Student: A methionine just before the end of its chain marks the site on our target, a DUF1579 domain-containing protein from Hyphomicrobiales.

The target sequence: MTPPDKVAPDPIQTPPGPAEQPANPAAMDAIGVPAKVWAVRIAGGWEADGKRGFSRVIGTFEGDAQRLTVQWLAEPDGRVVGSKVLEDEEAAKLTFGDMRAEPEDRGGVTVFLDTLPDADGIRDTWVLIIGGPGEARFGPAMN

The starting antibody Fv: VH: EVQLQQSGAELVKAGASVKLSCPASGLDFTELFMHWVKQRPEQGLEWIGRIDPEFGFQKFDPKFQGKATITADTSSNTAYLQLSSLTSEDTAVYYCARPATRGKAYWGQGTTLTVSS VL: DIQMTQSSSSFSVSLGDRVTITCKATEDVSYYLAWYQQKPGSAPRLLISGASELATGVPSRFSGSGSGKDYTLSITSLQTEDVATYYCQQSYTYRLTFGGGTKLEIK

Predicted complex (target, then binder):
Amino acid sequence: MTPPDKVAPDPIQTPPGPAEQPANPAAMDAIGVPAKVWAVRIAGGWEADGKRGFSRVIGTFEGDAQRLTVQWLAEPDGRVVGSKVLEDEEAAKLTFGDMRAEPEDRGGVTVFLDTLPDADGIRDTWVLIIGGPGEARFGPAMN
Amino acid sequence: EVQLQQSGAELVKAGASVKLSCPASGLDFTELFMHWVKQRPEQGLEWIGRIDPEFGFQKFDPKFQGKATITADTSSNTAYLQLSSLTSEDTAVYYCARPATRGKAYWGQGTTLTVSS
Amino acid sequence: DIQMTQSSSSFSVSLGDRVTITCKATEDVSYYLAWYQQKPGSAPRLLISGASELATGVPSRFSGSGSGKDYTLSITSLQTEDVATYYCQQSYTYRLTFGGGTKLEIK
Repeated sequence: MTPPDKVAPDPIQTPPGPAEQPANPAAMDAIGVPAKVWAVRIAGGWEADGKRGFSRVIGTFEGDAQRLTVQWLAEPDGRVVGSKVLEDEEAAKLTFGDMRAEPEDRGGVTVFLDTLPDADGIRDTWVLIIGGPGEARFGPAMN
Repeated sequence: EVQLQQSGAELVKAGASVKLSCPASGLDFTELFMHWVKQRPEQGLEWIGRIDPEFGFQKFDPKFQGKATITADTSSNTAYLQLSSLTSEDTAVYYCARPATRGKAYWGQGTTLTVSS
Repeated sequence: DIQMTQSSSSFSVSLGDRVTITCKATEDVSYYLAWYQQKPGSAPRLLISGASELATGVPSRFSGSGSGKDYTLSITSLQTEDVATYYCQQSYTYRLTFGGGTKLEIK
């Protein structure tokens, strides 16, 4: 009988390099997307001041409510160069579903935001217009 | 009380241009789109296009590309429709219209444009 | 582009009737459908948005229904003030399109 007291060698303790980032502990899933994110949609391209990139819309749950955020990412590294949380008292009462993006004729993109029926079975139509970094607005479509 | 108080009737010669105005009051002018709609005599409604007054984004029905320009002046809370190279087909009533939340929409009273030869 | 068709250009109706006006789209518009009322000399008035949402101040005798490509406006007890032309309009795409209109006329 051998009670092998195997002494594991101490791993070499070196600080991680500046490029190493720990995974986000709150996103303990296989792909690293926080569970509160219910949607990510690429919206459209932008070009300003000799730079270019793309915009995206991110839907998150904040408790029982939904929040929409627009981010502008720069090429080539995908660095976020702008972020805008969309706020509207009437929109806060809605539950959003699918998003459909359509380019604007003079630059920018319009995102049509589908709503789920409310308690009375009513659906509103909302749009999000996105331009260059920082340029976004949110409101009802014509109908 | 929201009001879209469109400019008065216009009589304009063919080949010229015209600029119709839609001053708005009782609302946050930059919050929502402003739309323009055409209605020829005894006929239906045609959407021309719309503008986002805050950022100036415009969208047009392809039929009106090159014919119509839509602008907005946030200092006077006024939207404009400019029509170029006028023909008799442009004789119509032109409405500005604005959506609102919870199933509301506001329409101007309309501006009658008559294009003479 | 999405074309909107109202199959009847006019209806002859009597006061108190239940009136049903139909609207068909060439493509699925997923409830992005509005109904407008227009009387001679006046701007259109929004009646219904989102296929079924009654606009502010519209009497409850008006209702909207439908899905996909097929939508209906109903008036359950026609009043004299309901004599008008009715238009459907889709907002599923940026290019808004209207139906040709349906005019109600008293018999």

Tutor: That is M142, which lies against heavy H35, heavy P99 and light L96. Antibody residues are labelled heavy or light, unlabelled ones are the target's, and numbering is sequential along each chain. All structures, and all verdicts on binding, are computed rather than measured.

Student: Heavy E54 forms a salt bridge with R137, heavy T101 touches W126 and P140, and light Y32 hydrogen-bonds to D114. True or false: heavy E54G, heavy T101Y and light Y32H would boost affinity.

Tutor: True, predicted affinity rises, and all three are kept. Heavy Y101 adds contact with E90 and a hydrogen bond to D88, while light H32 bonds to both D114 and T125. These gains may outweigh the lost salt bridge, though no substitution can take sole credit.

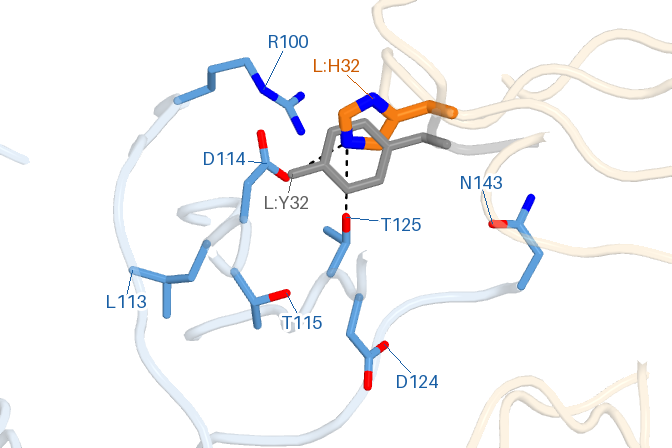
Light Y32H near D114 and T125, with the old side chain gray, the new one orange and target residues blue. The close-ups each come from a single predicted structure, whose polar contacts are dashed; a bond that most other predictions lack is treated as absent in the text.

Student: Heavy E31 now grazes R137 and F138, and light Y94 rests on E102. Is heavy E31R with light Y94G an upgrade or a downgrade?

Tutor: A predicted upgrade, making this the best design so far. Heavy R31 forms salt bridges with D88 and E90, and the backbone of light G94 bonds to E102. A positive charge probably suits that acidic patch better, although the two effects aren't separated.

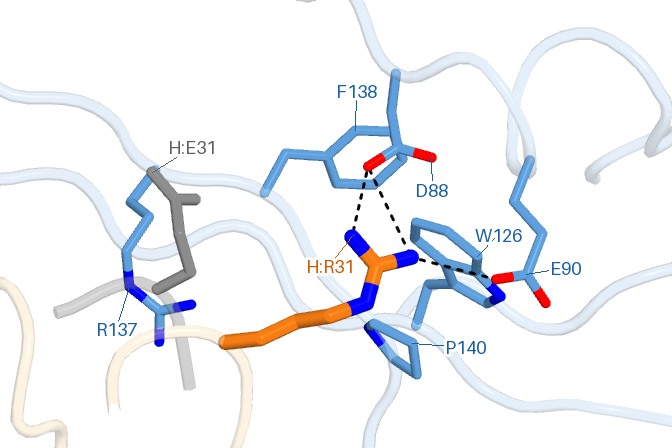
Heavy E31R beside D88, E90 and R137.

Student: Heavy Y101 hydrogen-bonds to E90 and W126, light Y31 brushes R123, and light T93 skims E102 and F112. How would heavy Y101S, light Y31F and light T93W change engagement?

Tutor: Modelled engagement is about unchanged, so they aren't adopted. The pose shifts: heavy S101 bonds to D124, light F31 meets R123, and light W93 covers R100 and E102. Lost salt bridges to E90 and R137 may offset those gains.

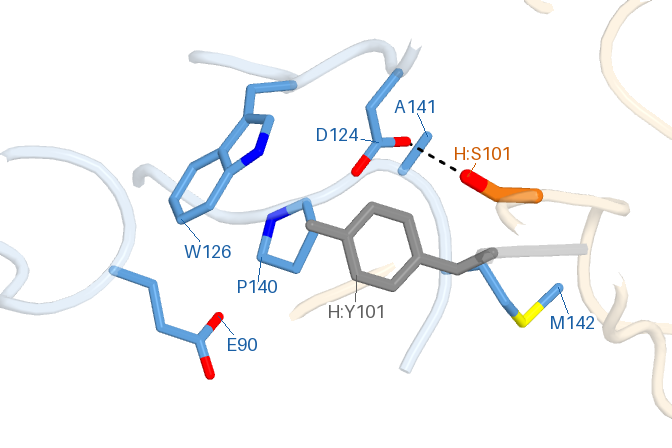
Heavy Y101S among E90, D124 and W126.

Student: Heavy F33 sits on V127 and I129, heavy A100 shares a backbone hydrogen bond with N143, and light T93 hardly reaches E102. Should I expect heavy F33Q, heavy A100D and light T93R to leave binding intact, or change it?

Tutor: Expect a change for the worse. Heavy D100 keeps the backbone bond and light R93 pairs with E102, but heavy Q33 loses V127, and heavy K59 loses its E102 salt bridge. Glutamine may cover that hydrophobic strand surface poorly.

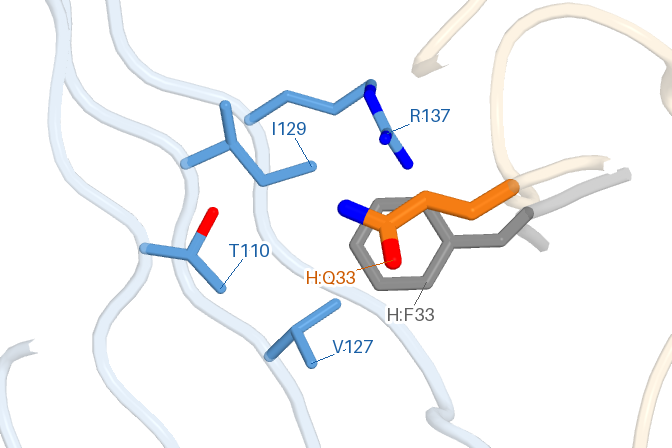
Heavy F33Q facing V127 and I129.

Student: Light A55 has no lasting contact with the target. Predict the consequence of light A55G.

Tutor: Probably no change in predicted engagement, so alanine stays. Glycine makes no stable contact either, suggesting the methyl group matters little here.

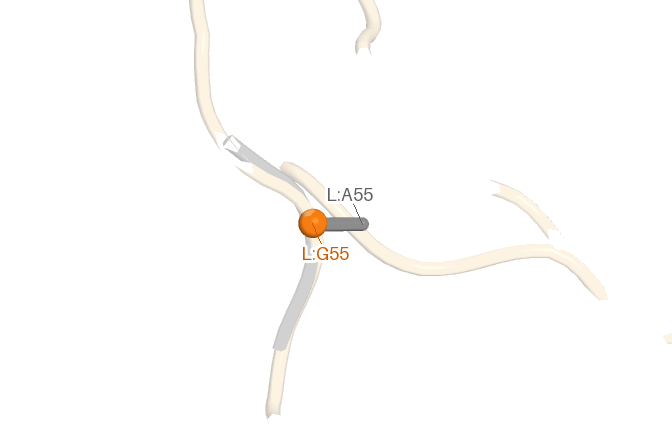
Light A55G, with no target residue near enough to draw.

Student: Heavy L32 touches P140, heavy F57 lies across E104, G108, I129 and G131, and heavy R102 pairs with D118 and D124. True or false: heavy L32E, heavy F57K and heavy R102E would raise affinity.

Tutor: False; computed affinity falls. Heavy E32 bonds to N143 and heavy K57 to the G107 backbone, but the ring's contact with I129 goes. Heavy E102 loses both salt bridges and puts an acid against D124, plausibly part of the cost.

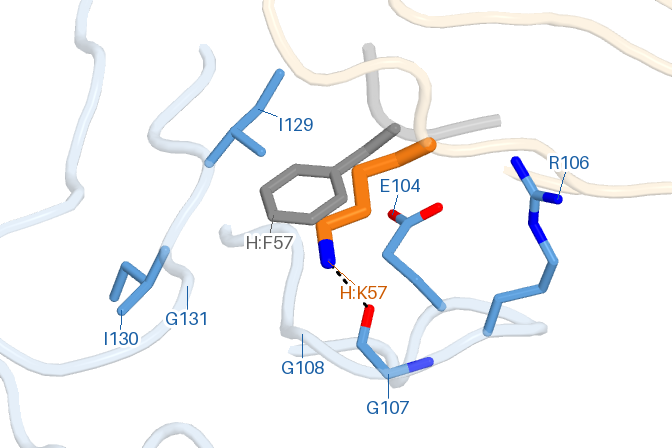
Heavy F57K near E104, G107 and I129.

Student: Heavy P99 leans on A141 and M142. Is the heavy P99G candidate an upgrade or a downgrade?

Tutor: An upgrade in the predictions, and it is carried forward. Heavy G99 makes a backbone-to-backbone hydrogen bond with M142, which heavy L27 now touches too. Glycine has the amide hydrogen that proline lacks, and removing the ring probably lets the target's tail settle closer.

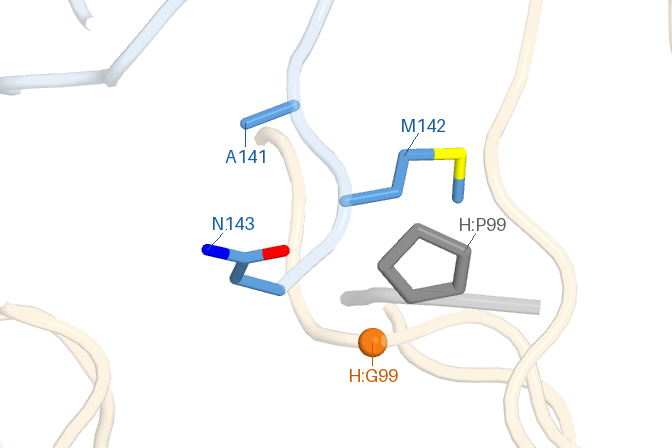
Heavy P99G beside A141, M142 and N143.

Student: Heavy G99 has that bond, and heavy R50 has a salt bridge with E104. How would heavy R50N with heavy G99M change engagement?

Tutor: They weaken modelled engagement. Heavy N50 holds no contact, and heavy M99 only grazes M142, without the backbone bond. Either loss could be responsible.

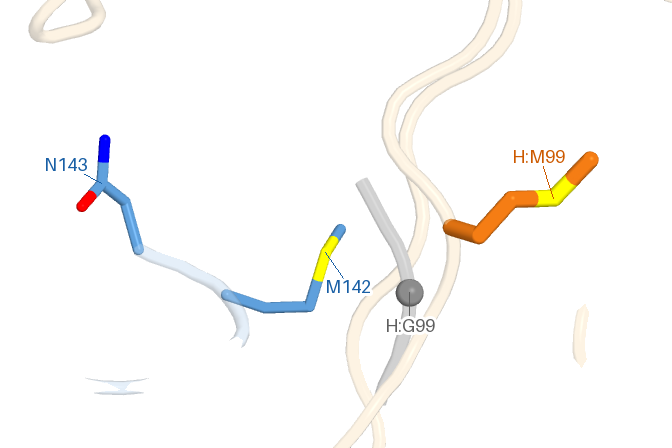
Heavy G99M next to M142 and N143.

Student: Light L96 rests against N143. Should I expect light L96Y to preserve binding or change it?

Tutor: Predicted binding changes for the worse. Light Y96 makes no consistent contact, and heavy L27 loses M142. The larger ring probably fits poorly beside the target's tail.

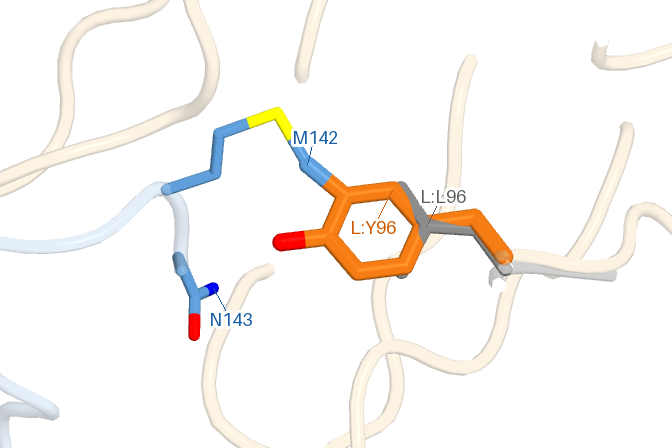
Light L96Y near M142 and N143.

Student: Heavy G54 skims R137, heavy F57 covers the patch around I129, and light Y92 contacts R100, including a backbone hydrogen bond. What do you predict for heavy G54S, heavy F57L and light Y92F?

Tutor: About the same computed engagement, so none is kept. Heavy S54 meets R137, heavy L57 retains only E104, and light F92 preserves the R100 contacts, which need no hydroxyl. New bonds elsewhere, including heavy R102 to E90, may compensate for leucine's smaller reach.

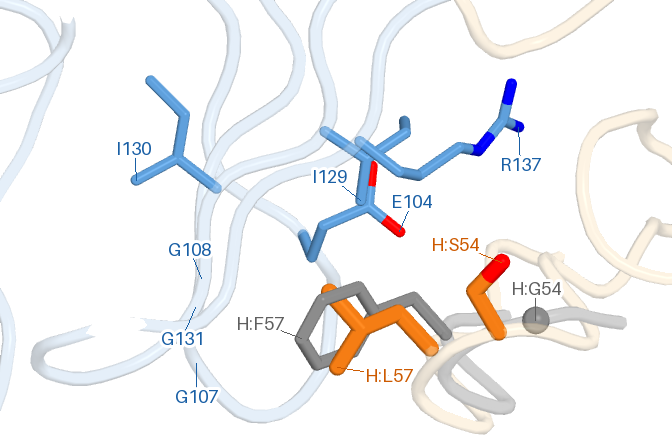
Heavy F57L and heavy G54S with E104, I129 and R137.

Student: Heavy F33 covers V127 and I129, heavy G99 bonds to M142, and light L96 touches N143. True or false: heavy F33G, heavy G99N and light L96Y would improve affinity.

Tutor: False; predicted affinity drops. Heavy N99 and light Y96 both touch M142, but the backbone bond is gone, and heavy G33 leaves the hydrophobic patch. Both losses may contribute, and light L96Y was already unfavorable alone.

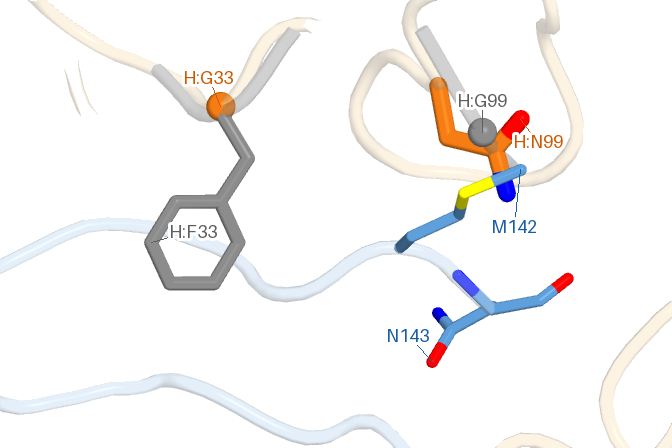
Heavy G99N and heavy F33G with M142 and N143, the old binder overlaid on the new pose.

Student: Heavy R98 lies against M142, while light T93 just brushes E102, F112 and N143. Is heavy R98E with light T93R an upgrade or a downgrade?

Tutor: A predicted downgrade. Light R93 again pairs with E102, but heavy E98, heavy L27 and heavy L32 all lose M142. Loosening the methionine's surroundings may outweigh the new salt bridge, though light T93R could carry its own cost.

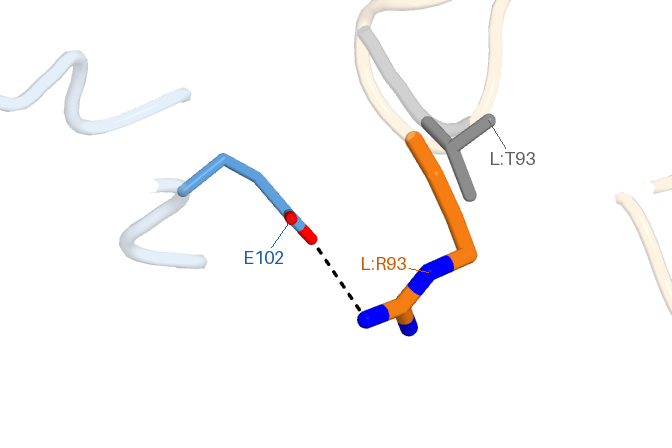
Light T93R beside E102.

Student: Heavy Q58 makes only glancing contact with E104 and D105. How would heavy Q58T affect engagement?

Tutor: It leaves modelled engagement about level, and glutamine stays. Threonine touches the same pair just as lightly, so this position seems peripheral, despite some contacts rearranging elsewhere.

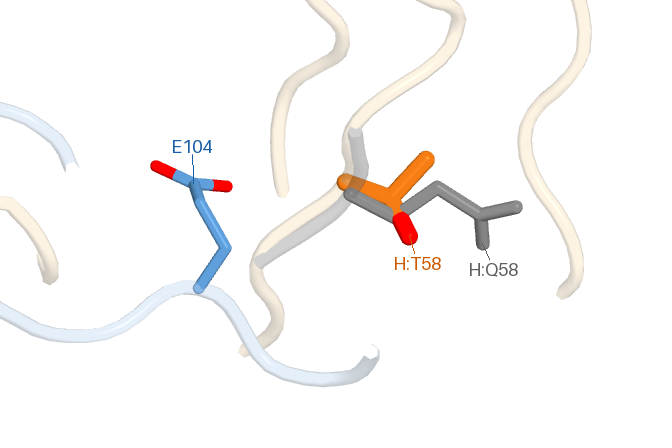
Heavy Q58T near E104.

Student: Heavy Y101 bonds to E90 and W126 and touches D124, P140 and M142; light S91 meets N143. Should I expect heavy Y101W with light S91L to leave binding intact, or change it?

Tutor: Expect weaker binding. Heavy W101 keeps only D124, and light L91 loses N143. Added bulk may fit poorly at either position, but this candidate can't tell us which.

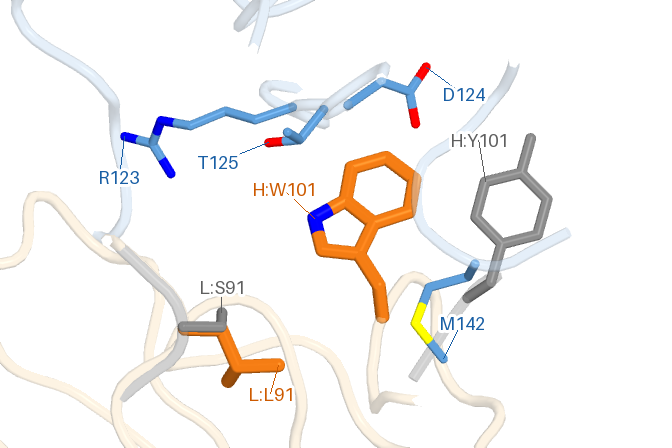
Heavy Y101W and light S91L with D124 and M142, the old binder overlaid on the new pose.

Student: Heavy K59 has a salt bridge with E102 and a hydrogen bond to the P103 backbone. Predict the consequence of heavy K59N.

Tutor: Probably no change in computed engagement, so lysine stays. Heavy N59 loses both bonds and merely skims P103, E104 and D105. The contacts don't explain why that is tolerated.

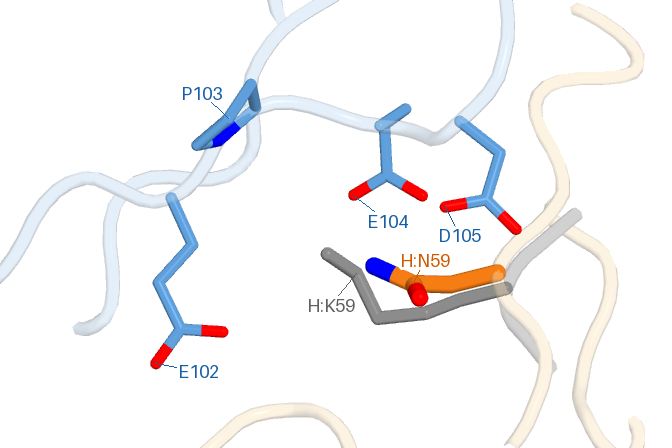
Heavy K59N alongside E102, P103, E104 and D105.

Student: Which design comes out best overall?

Tutor: The one with heavy E31R, heavy E54G, heavy P99G, heavy T101Y, light Y32H and light Y94G, predicted to be far better than the start.

Its sequence: VH: EVQLQQSGAELVKAGASVKLSCPASGLDFTRLFMHWVKQRPEQGLEWIGRIDPGFGFQKFDPKFQGKATITADTSSNTAYLQLSSLTSEDTAVYYCARGAYRGKAYWGQGTTLTVSS VL: DIQMTQSSSSFSVSLGDRVTITCKATEDVSYHLAWYQQKPGSAPRLLISGASELATGVPSRFSGSGSGKDYTLSITSLQTEDVATYYCQQSYTGRLTFGGGTKLEIK

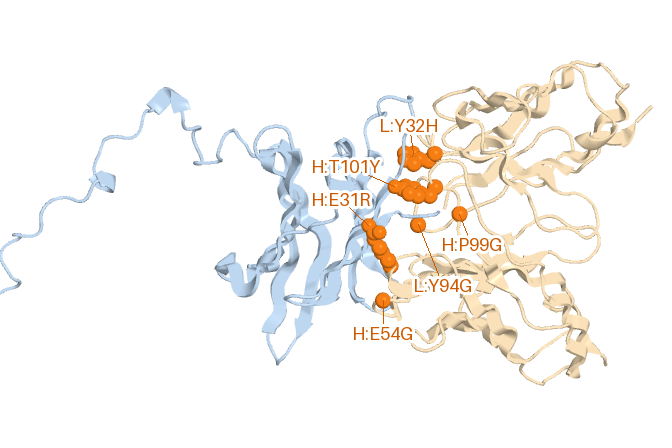
The whole final complex, with the target pale blue, the binder pale orange and side chains that differ from the start as orange spheres.

Student: So what does this target want from a binder?

Tutor: The predictions favor a close, uncrowded fit around M142 and N143. Glycine at heavy 99 and leucine at light 96 have the clearest support, from single substitutions, and heavy L27, heavy L32 and heavy R98 help surround the methionine.

The remaining preferences come from grouped substitutions and are less certain. They point to arginines facing acids: heavy R31 at D88, heavy R50 at E104, and heavy R102 at D118 and D124. They also favor the hydrophobic ring of heavy F33 over V127 and I129, and hydrogen bonding from light H32 and heavy Y101, although serine replaces that tyrosine in one level candidate. Light 55, heavy 58 and heavy 59 tolerate the changes tried.

The predictions argue against bulk near the target's tail, acids at heavy 98 or heavy 102, and stripping the ring from heavy 33, even in a candidate that gains a salt bridge elsewhere.